Biochemist: The target is glutaredoxin from Dictyostelia: MIVELYTSSATGMLKIKKDQAALKFLLEAKKIQYIEYDVASDTEKREKMKKSSGVSTLPQLFINDVYAGDYDHLAELEENNEFITLFQNK

The starting minibinder is: SRARRRIKALAKPIRRAFLERGDELFDRYESLEARGGEGAEEVAQQISRFYEAYRRFSQVVNEALAAV

Backbone model:
Amino acid sequence: MIVELYTSSATGMLKIKKDQAALKFLLEAKKIQYIEYDVASDTEKREKMKKSSGVSTLPQLFINDVYAGDYDHLAELEENNEFITLFQNK
Amino acid sequence: SRARRRIKALAKPIRRAFLERGDELFDRYESLEARGGEGAEEVAQQISRFYEAYRRFSQVVNEALAAV
């Protein structure tokens, strides 16, 4: 299972900064290992992210190359105790 | 089982309250960092304590579910 998190270190938007920190917190609280890509410094990853999800919003979580959602969606899953199930399915 | 459903129902509003608190702390941290960082270290310590509390809450819920 490969978990990939796309973020930007160069965003000036407070919501994006907050969402990135909050999503990292959720992943770490569930002890999920993930690879982080900084799209501010990695144009190839930025283009792959946009092609794969069809959107340019941040942050983006991918599980085995499948777009899992942004923070607003994933936080709703966590409220319902469903976030962890994304990492338990086969 | 009824016990598992009851545990999950009791935990849901508490989990929501934790997520709301976390969002408030992250919002404040990022706002302070955007204004030069004064006071951000104190908020980072609050985030650390919040993180430990959420982990302990999650552990308690998992143990309760396993016991039924």
């Amino acid at each position: 299972m490969i978990v990939e998190l796309y973020t930007s270190s160069a965003t000036g938007m407070l919501k994006i900064k907050k969402d990135q920190a909050a999503l990292k917190f959720l992943l770490e609280a569930k002890k999920i290992q993930y690879i982080e890509y900084d799209v501010a410094s990695d144009t190839e990853k930025r283009e792959k992210m946009k092609k794969s999800s069809g959107v340019s919003t941040l942050p983006q979580l991918f599980i085995n190359d499948v777009y899992a959602g942004d923070y607003d969606h994933l936080a709703e899953l966590e409220e319902n105790n469903e976030f962890i199930t994304l990492f338990q399915n086969k | 089982s009824r016990a598992r459903r009851r545990i999950k129902a009791l935990a849901k509003p508490i989990r929501r309250a934790f997520l709301e608190r976390g969002d408030e702390l992250f919002d404040r941290y990022e706002s302070l960092e955007a204004r030069g960082g004064e006071g951000a270290e104190e908020v980072a310590q609050q985030i650390s304590r919040f993180y430990e509390a959420y982990r302990r809450f999650s552990q308690v819920v998992n143990e309760a579910l396993a016991a039924v």

Every structure and outcome here is predicted, and nothing has been measured. How does the binder substitution F50Y fare?

Structural biologist: It ranks about the same as the start. Either ring at this helix 2 position rests against the target's F25, so the added hydroxyl seems to offer nothing. The start remains the working design.

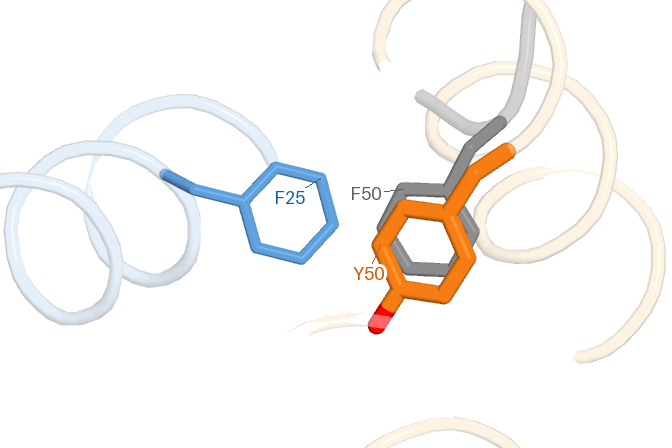
F50Y beside target F25, with the old side chain in gray, the new one in orange and the target in blue. Each close-up shows one of several predicted models, with close polar atoms joined by dashes; the discussion ignores those that don't recur across predictions.

Biochemist: What about D23A, in helix 1?

Structural biologist: That design ranks far better and becomes the working design. The aspartate forms a salt bridge with target K18 and a hydrogen bond to Y71. Alanine gives these up and nestles against target A21 and A22, and the pose shifts. Binder L19 now reaches target F25 and L26, while binder K12 trades a hydrogen bond to N80 for a salt bridge with E79. A small nonpolar side chain probably lets the helix settle onto this hydrophobic surface.

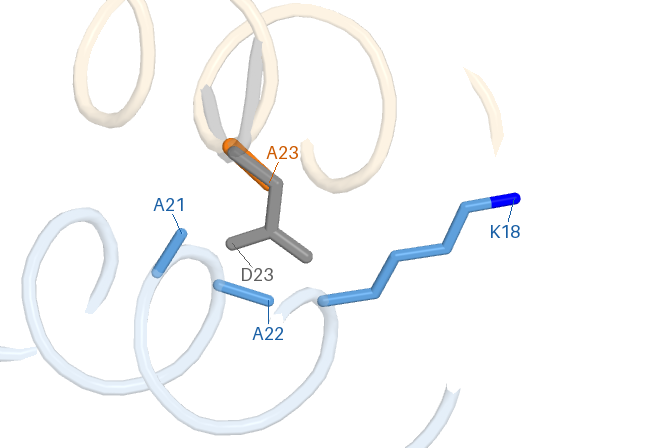
D23A with target K18, A21 and A22, the old binder laid onto the new pose.

Biochemist: And A23F at the same position?

Structural biologist: It is a far poorer predicted binder, so alanine stays. The ring lies against target K17, K18 and A21 but no longer A22, and binder K12 and E30 lose their salt bridges to target E79 and K24. It may be too bulky for the close fit that alanine allows.

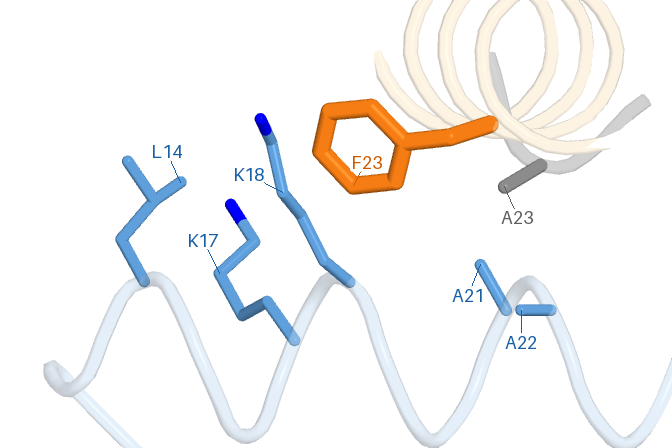
A23F among target L14, K17, K18, A21 and A22.

Biochemist: What does S58Y do in helix 2?

Structural biologist: It ranks worse and is dropped. Serine only grazes target K30 and E78, and tyrosine does the same while also brushing N81. Such faint contacts don't explain the decline.

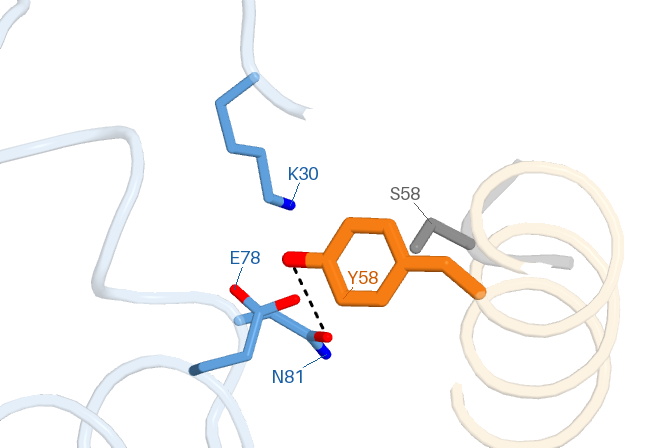
S58Y near target K30, E78 and N81.

Biochemist: How does F50L compare?

Structural biologist: It ranks level with the working design, which keeps F50. Leucine also meets target F25, suggesting that this contact needs no aromatic ring on the binder's side.

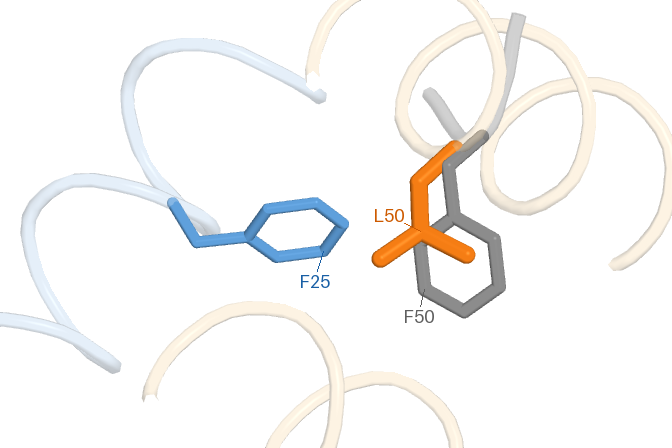
F50L next to target F25.

Biochemist: What happens with F26V, in helix 1?

Structural biologist: The result is a far better predicted binder, and it is carried forward. Phenylalanine contacts target K24 and E28, whereas valine sits against A21, K24 and F25. Binder E30 also comes to rest against target K24, although binder K12 loses its salt bridge to E79. The compact side chain appears to fit the nonpolar patch around A21 and F25 more snugly.

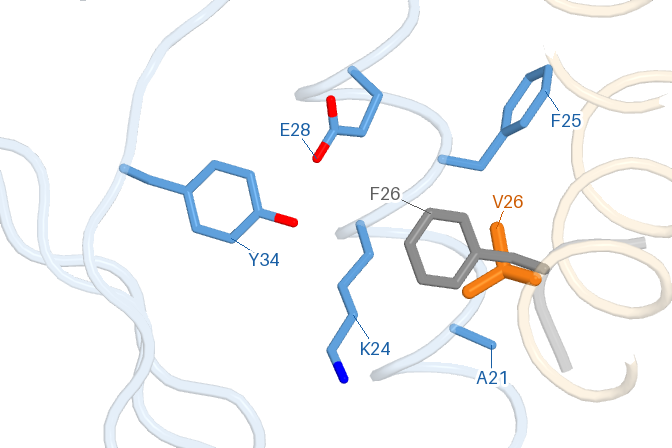
F26V with target A21, K24, F25, E28 and Y34.

Biochemist: And K8L, early in that helix?

Structural biologist: It ranks better and joins the working design. Lysine hardly reaches N80 in a target loop, but leucine leans against it. Binder K12 and R16 also gain salt bridges to target E79, so the benefit may come from the leucine's own contact, those charge pairs or both.

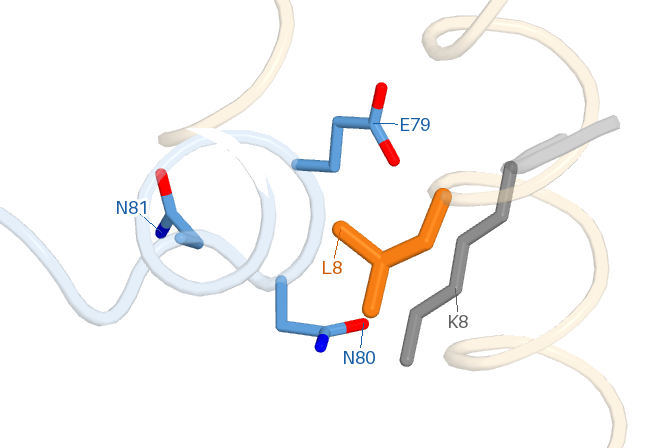
K8L alongside target E79, N80 and N81.

Biochemist: Where does D27F land?

Structural biologist: It ranks far worse, and D27 is retained. This helix 1 aspartate forms a salt bridge with target K17. Phenylalanine still touches that lysine, but a large hydrophobic ring may be a poor match for such a charged spot.

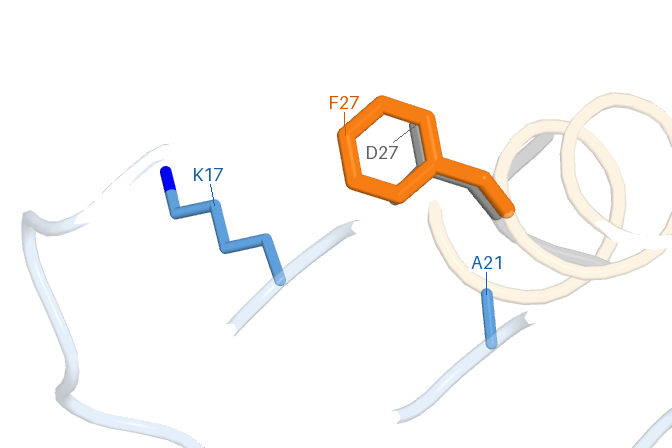
D27F beside target K17 and A21.

Biochemist: What about F18L, also in helix 1?

Structural biologist: The ranking is essentially unchanged, so F18 stays. Both side chains only skim target F25. Binder Y54 picks up a contact with target L26, without evident benefit.

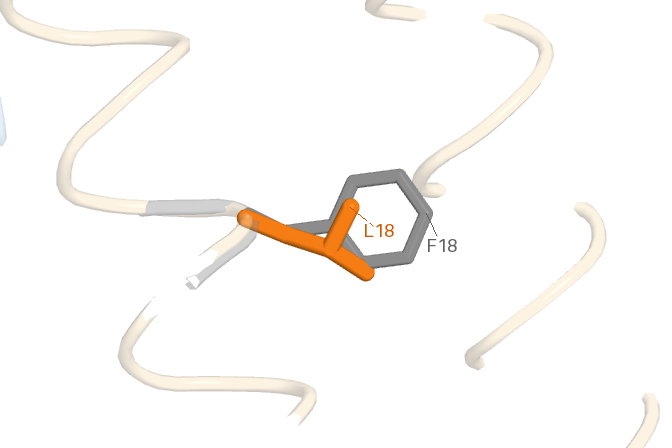
F18L, with no target residue close enough to be drawn.

Biochemist: How does A23E do?

Structural biologist: It gives a far poorer predicted binder and is set aside. Glutamate keeps alanine's contacts with target A21 and A22, and even adds a salt bridge to K18. Yet aspartate, phenylalanine and glutamate all trail alanine badly, which suggests that small size matters more here than pairing with the lysine.

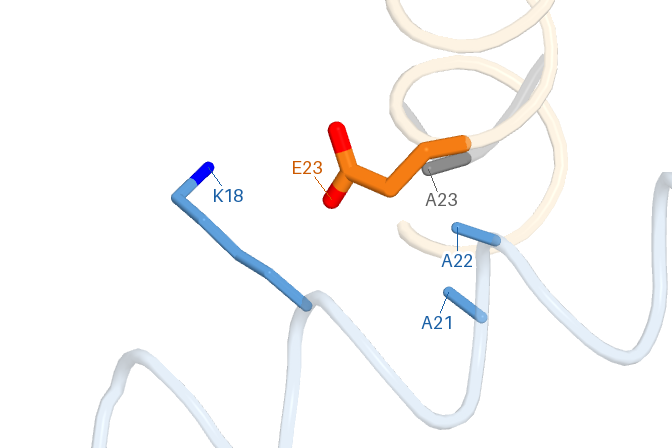
A23E with target K18, A21 and A22.

Biochemist: And N62T, late in helix 2?

Structural biologist: It ranks about the same, and the working design keeps N62. Asparagine and threonine each form a hydrogen bond to N81 in the target's loop, so either polar side chain seems to serve.

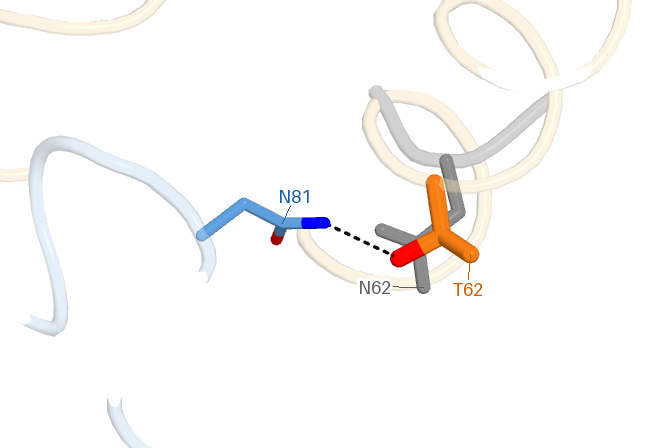
N62T next to target N81.

Biochemist: What comes of D27R?

Structural biologist: It ranks neither better nor worse, so aspartate remains. Arginine loses the salt bridge to target K17 but lies along K17, K18 and A21, and binder R55 gains a hydrogen bond to the backbone of target E28. These contacts may compensate. Since the bridge can be spared here, its loss alone probably doesn't account for the result with phenylalanine.

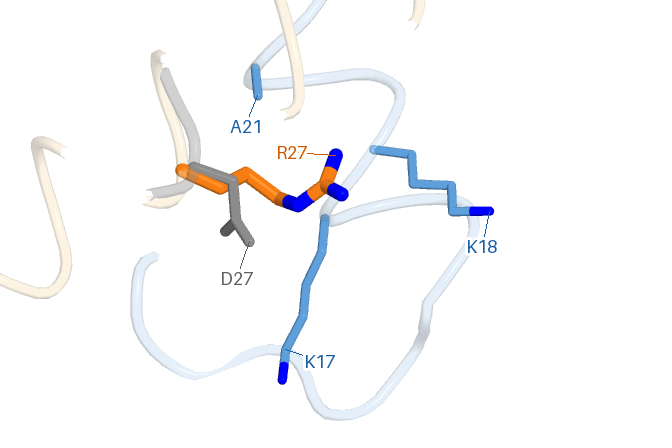
D27R near target K17, K18 and A21.

Biochemist: How about Y54Q, in helix 2?

Structural biologist: That design ranks far worse, and tyrosine is kept. Glutamine preserves the hydrogen bond to target E78, but not the ring's packing against F25 and E78. Binder L19 also loses touch with target F25, and binder K12 loses its salt bridge to E79. The ring's broad surface evidently supplies something the hydrogen bond cannot.

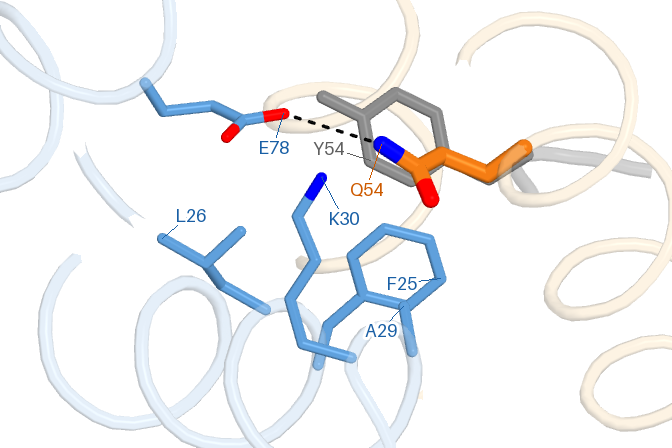
Y54Q among target F25, L26, A29, K30 and E78.

Biochemist: What is the effect of L19R, in helix 1?

Structural biologist: It makes a poorer predicted binder, so L19 stays. Leucine sits against target F25 and L26. Arginine keeps L26 and gains a hydrogen bond to Y71 and a salt bridge with E79, but lets go of F25. Binder R15 also stops packing against target E78. The new polar links apparently don't repay the lost packing.

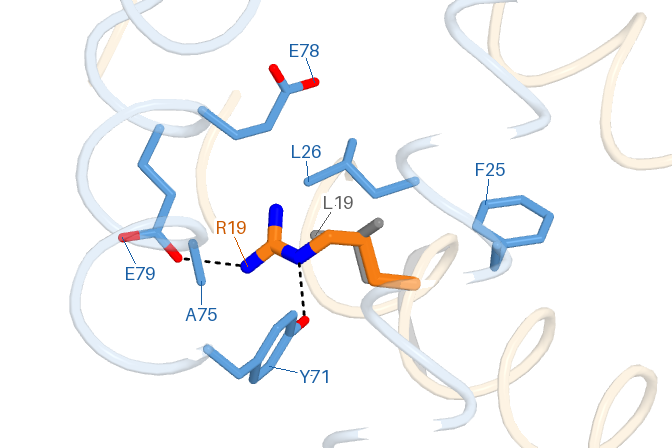
L19R with target F25, L26, Y71, A75, E78 and E79.

Biochemist: And Y51L, in helix 2?

Structural biologist: It ranks better and becomes the working design. Leucine contacts target F25, E28 and A29, just as tyrosine does, while binder R55 gains a hydrogen bond to the backbone of E28. Perhaps the smaller side chain lets helix 2 approach more closely.

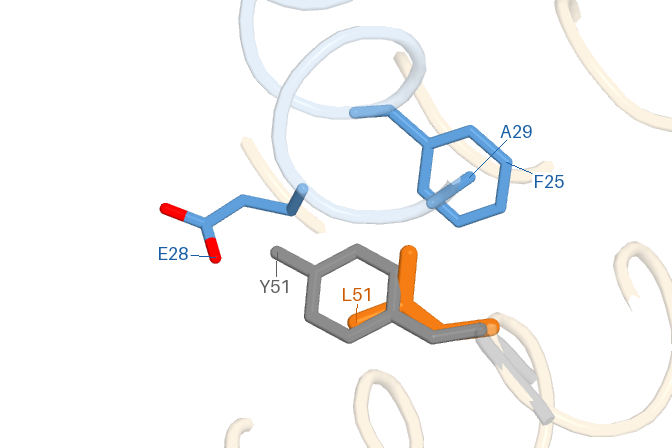
Y51L beside target F25, E28 and A29.

Biochemist: What does R16H do, in helix 1?

Structural biologist: It leaves the ranking about where it is and isn't adopted. Arginine's salt bridge to target E79 disappears, and histidine finds no consistent partner. Binder R15 comes into contact with E79, so the bridge may be dispensable or its loss offset.

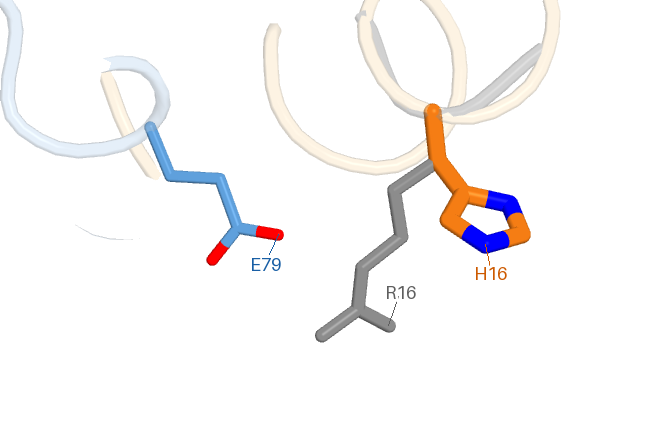
R16H near target E79.

Biochemist: Which design is best overall?

Structural biologist: The one carrying K8L, D23A, F26V and Y51L. It ranks far better than the start, and its interface is predicted with confidence. Its sequence is: SRARRRILALAKPIRRAFLERGAELVDRYESLEARGGEGAEEVAQQISRFLEAYRRFSQVVNEALAAV

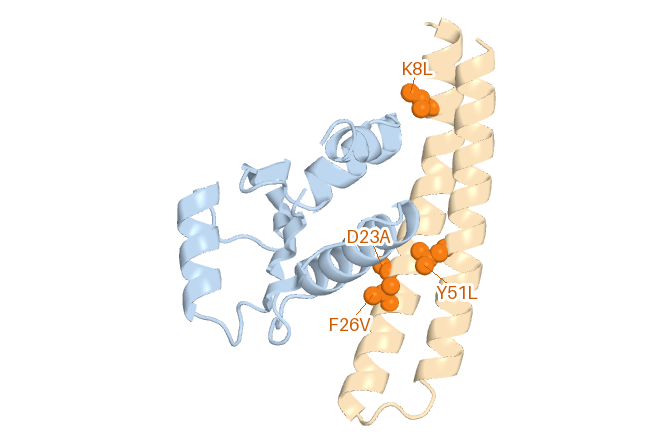
The whole final complex, with the target in pale blue, the binder in pale orange and the side chains that differ from the start as orange spheres.

Biochemist: So what does this target want from a binder?

Structural biologist: The predictions favor a close nonpolar fit around target F25 and its neighbors A21, A22, L26 and A29. On binder helix 1, that means leucine at 19, a very small side chain such as alanine at 23 and a compact valine at 26. On helix 2, they prefer leucine to tyrosine at 51 and accept leucine or an aromatic ring at 50. At 54 they favor tyrosine, which both covers target F25 and forms a hydrogen bond to E78.

Toward the edges, binder L8 is favored against target N80. Binder K12, R15 and R16 complement the target's acidic E78 and E79, though R16 can give way to histidine and the other two are never varied. Binder position 27 tolerates aspartate or arginine, and 62 asparagine or threonine.

The predictions argue against bulk or negative charge at binder position 23, phenylalanine at 26 or 27, and tyrosine at 58. They also disfavor giving up contact with target F25 at 19 or 54, even when the replacement makes a hydrogen bond or a salt bridge.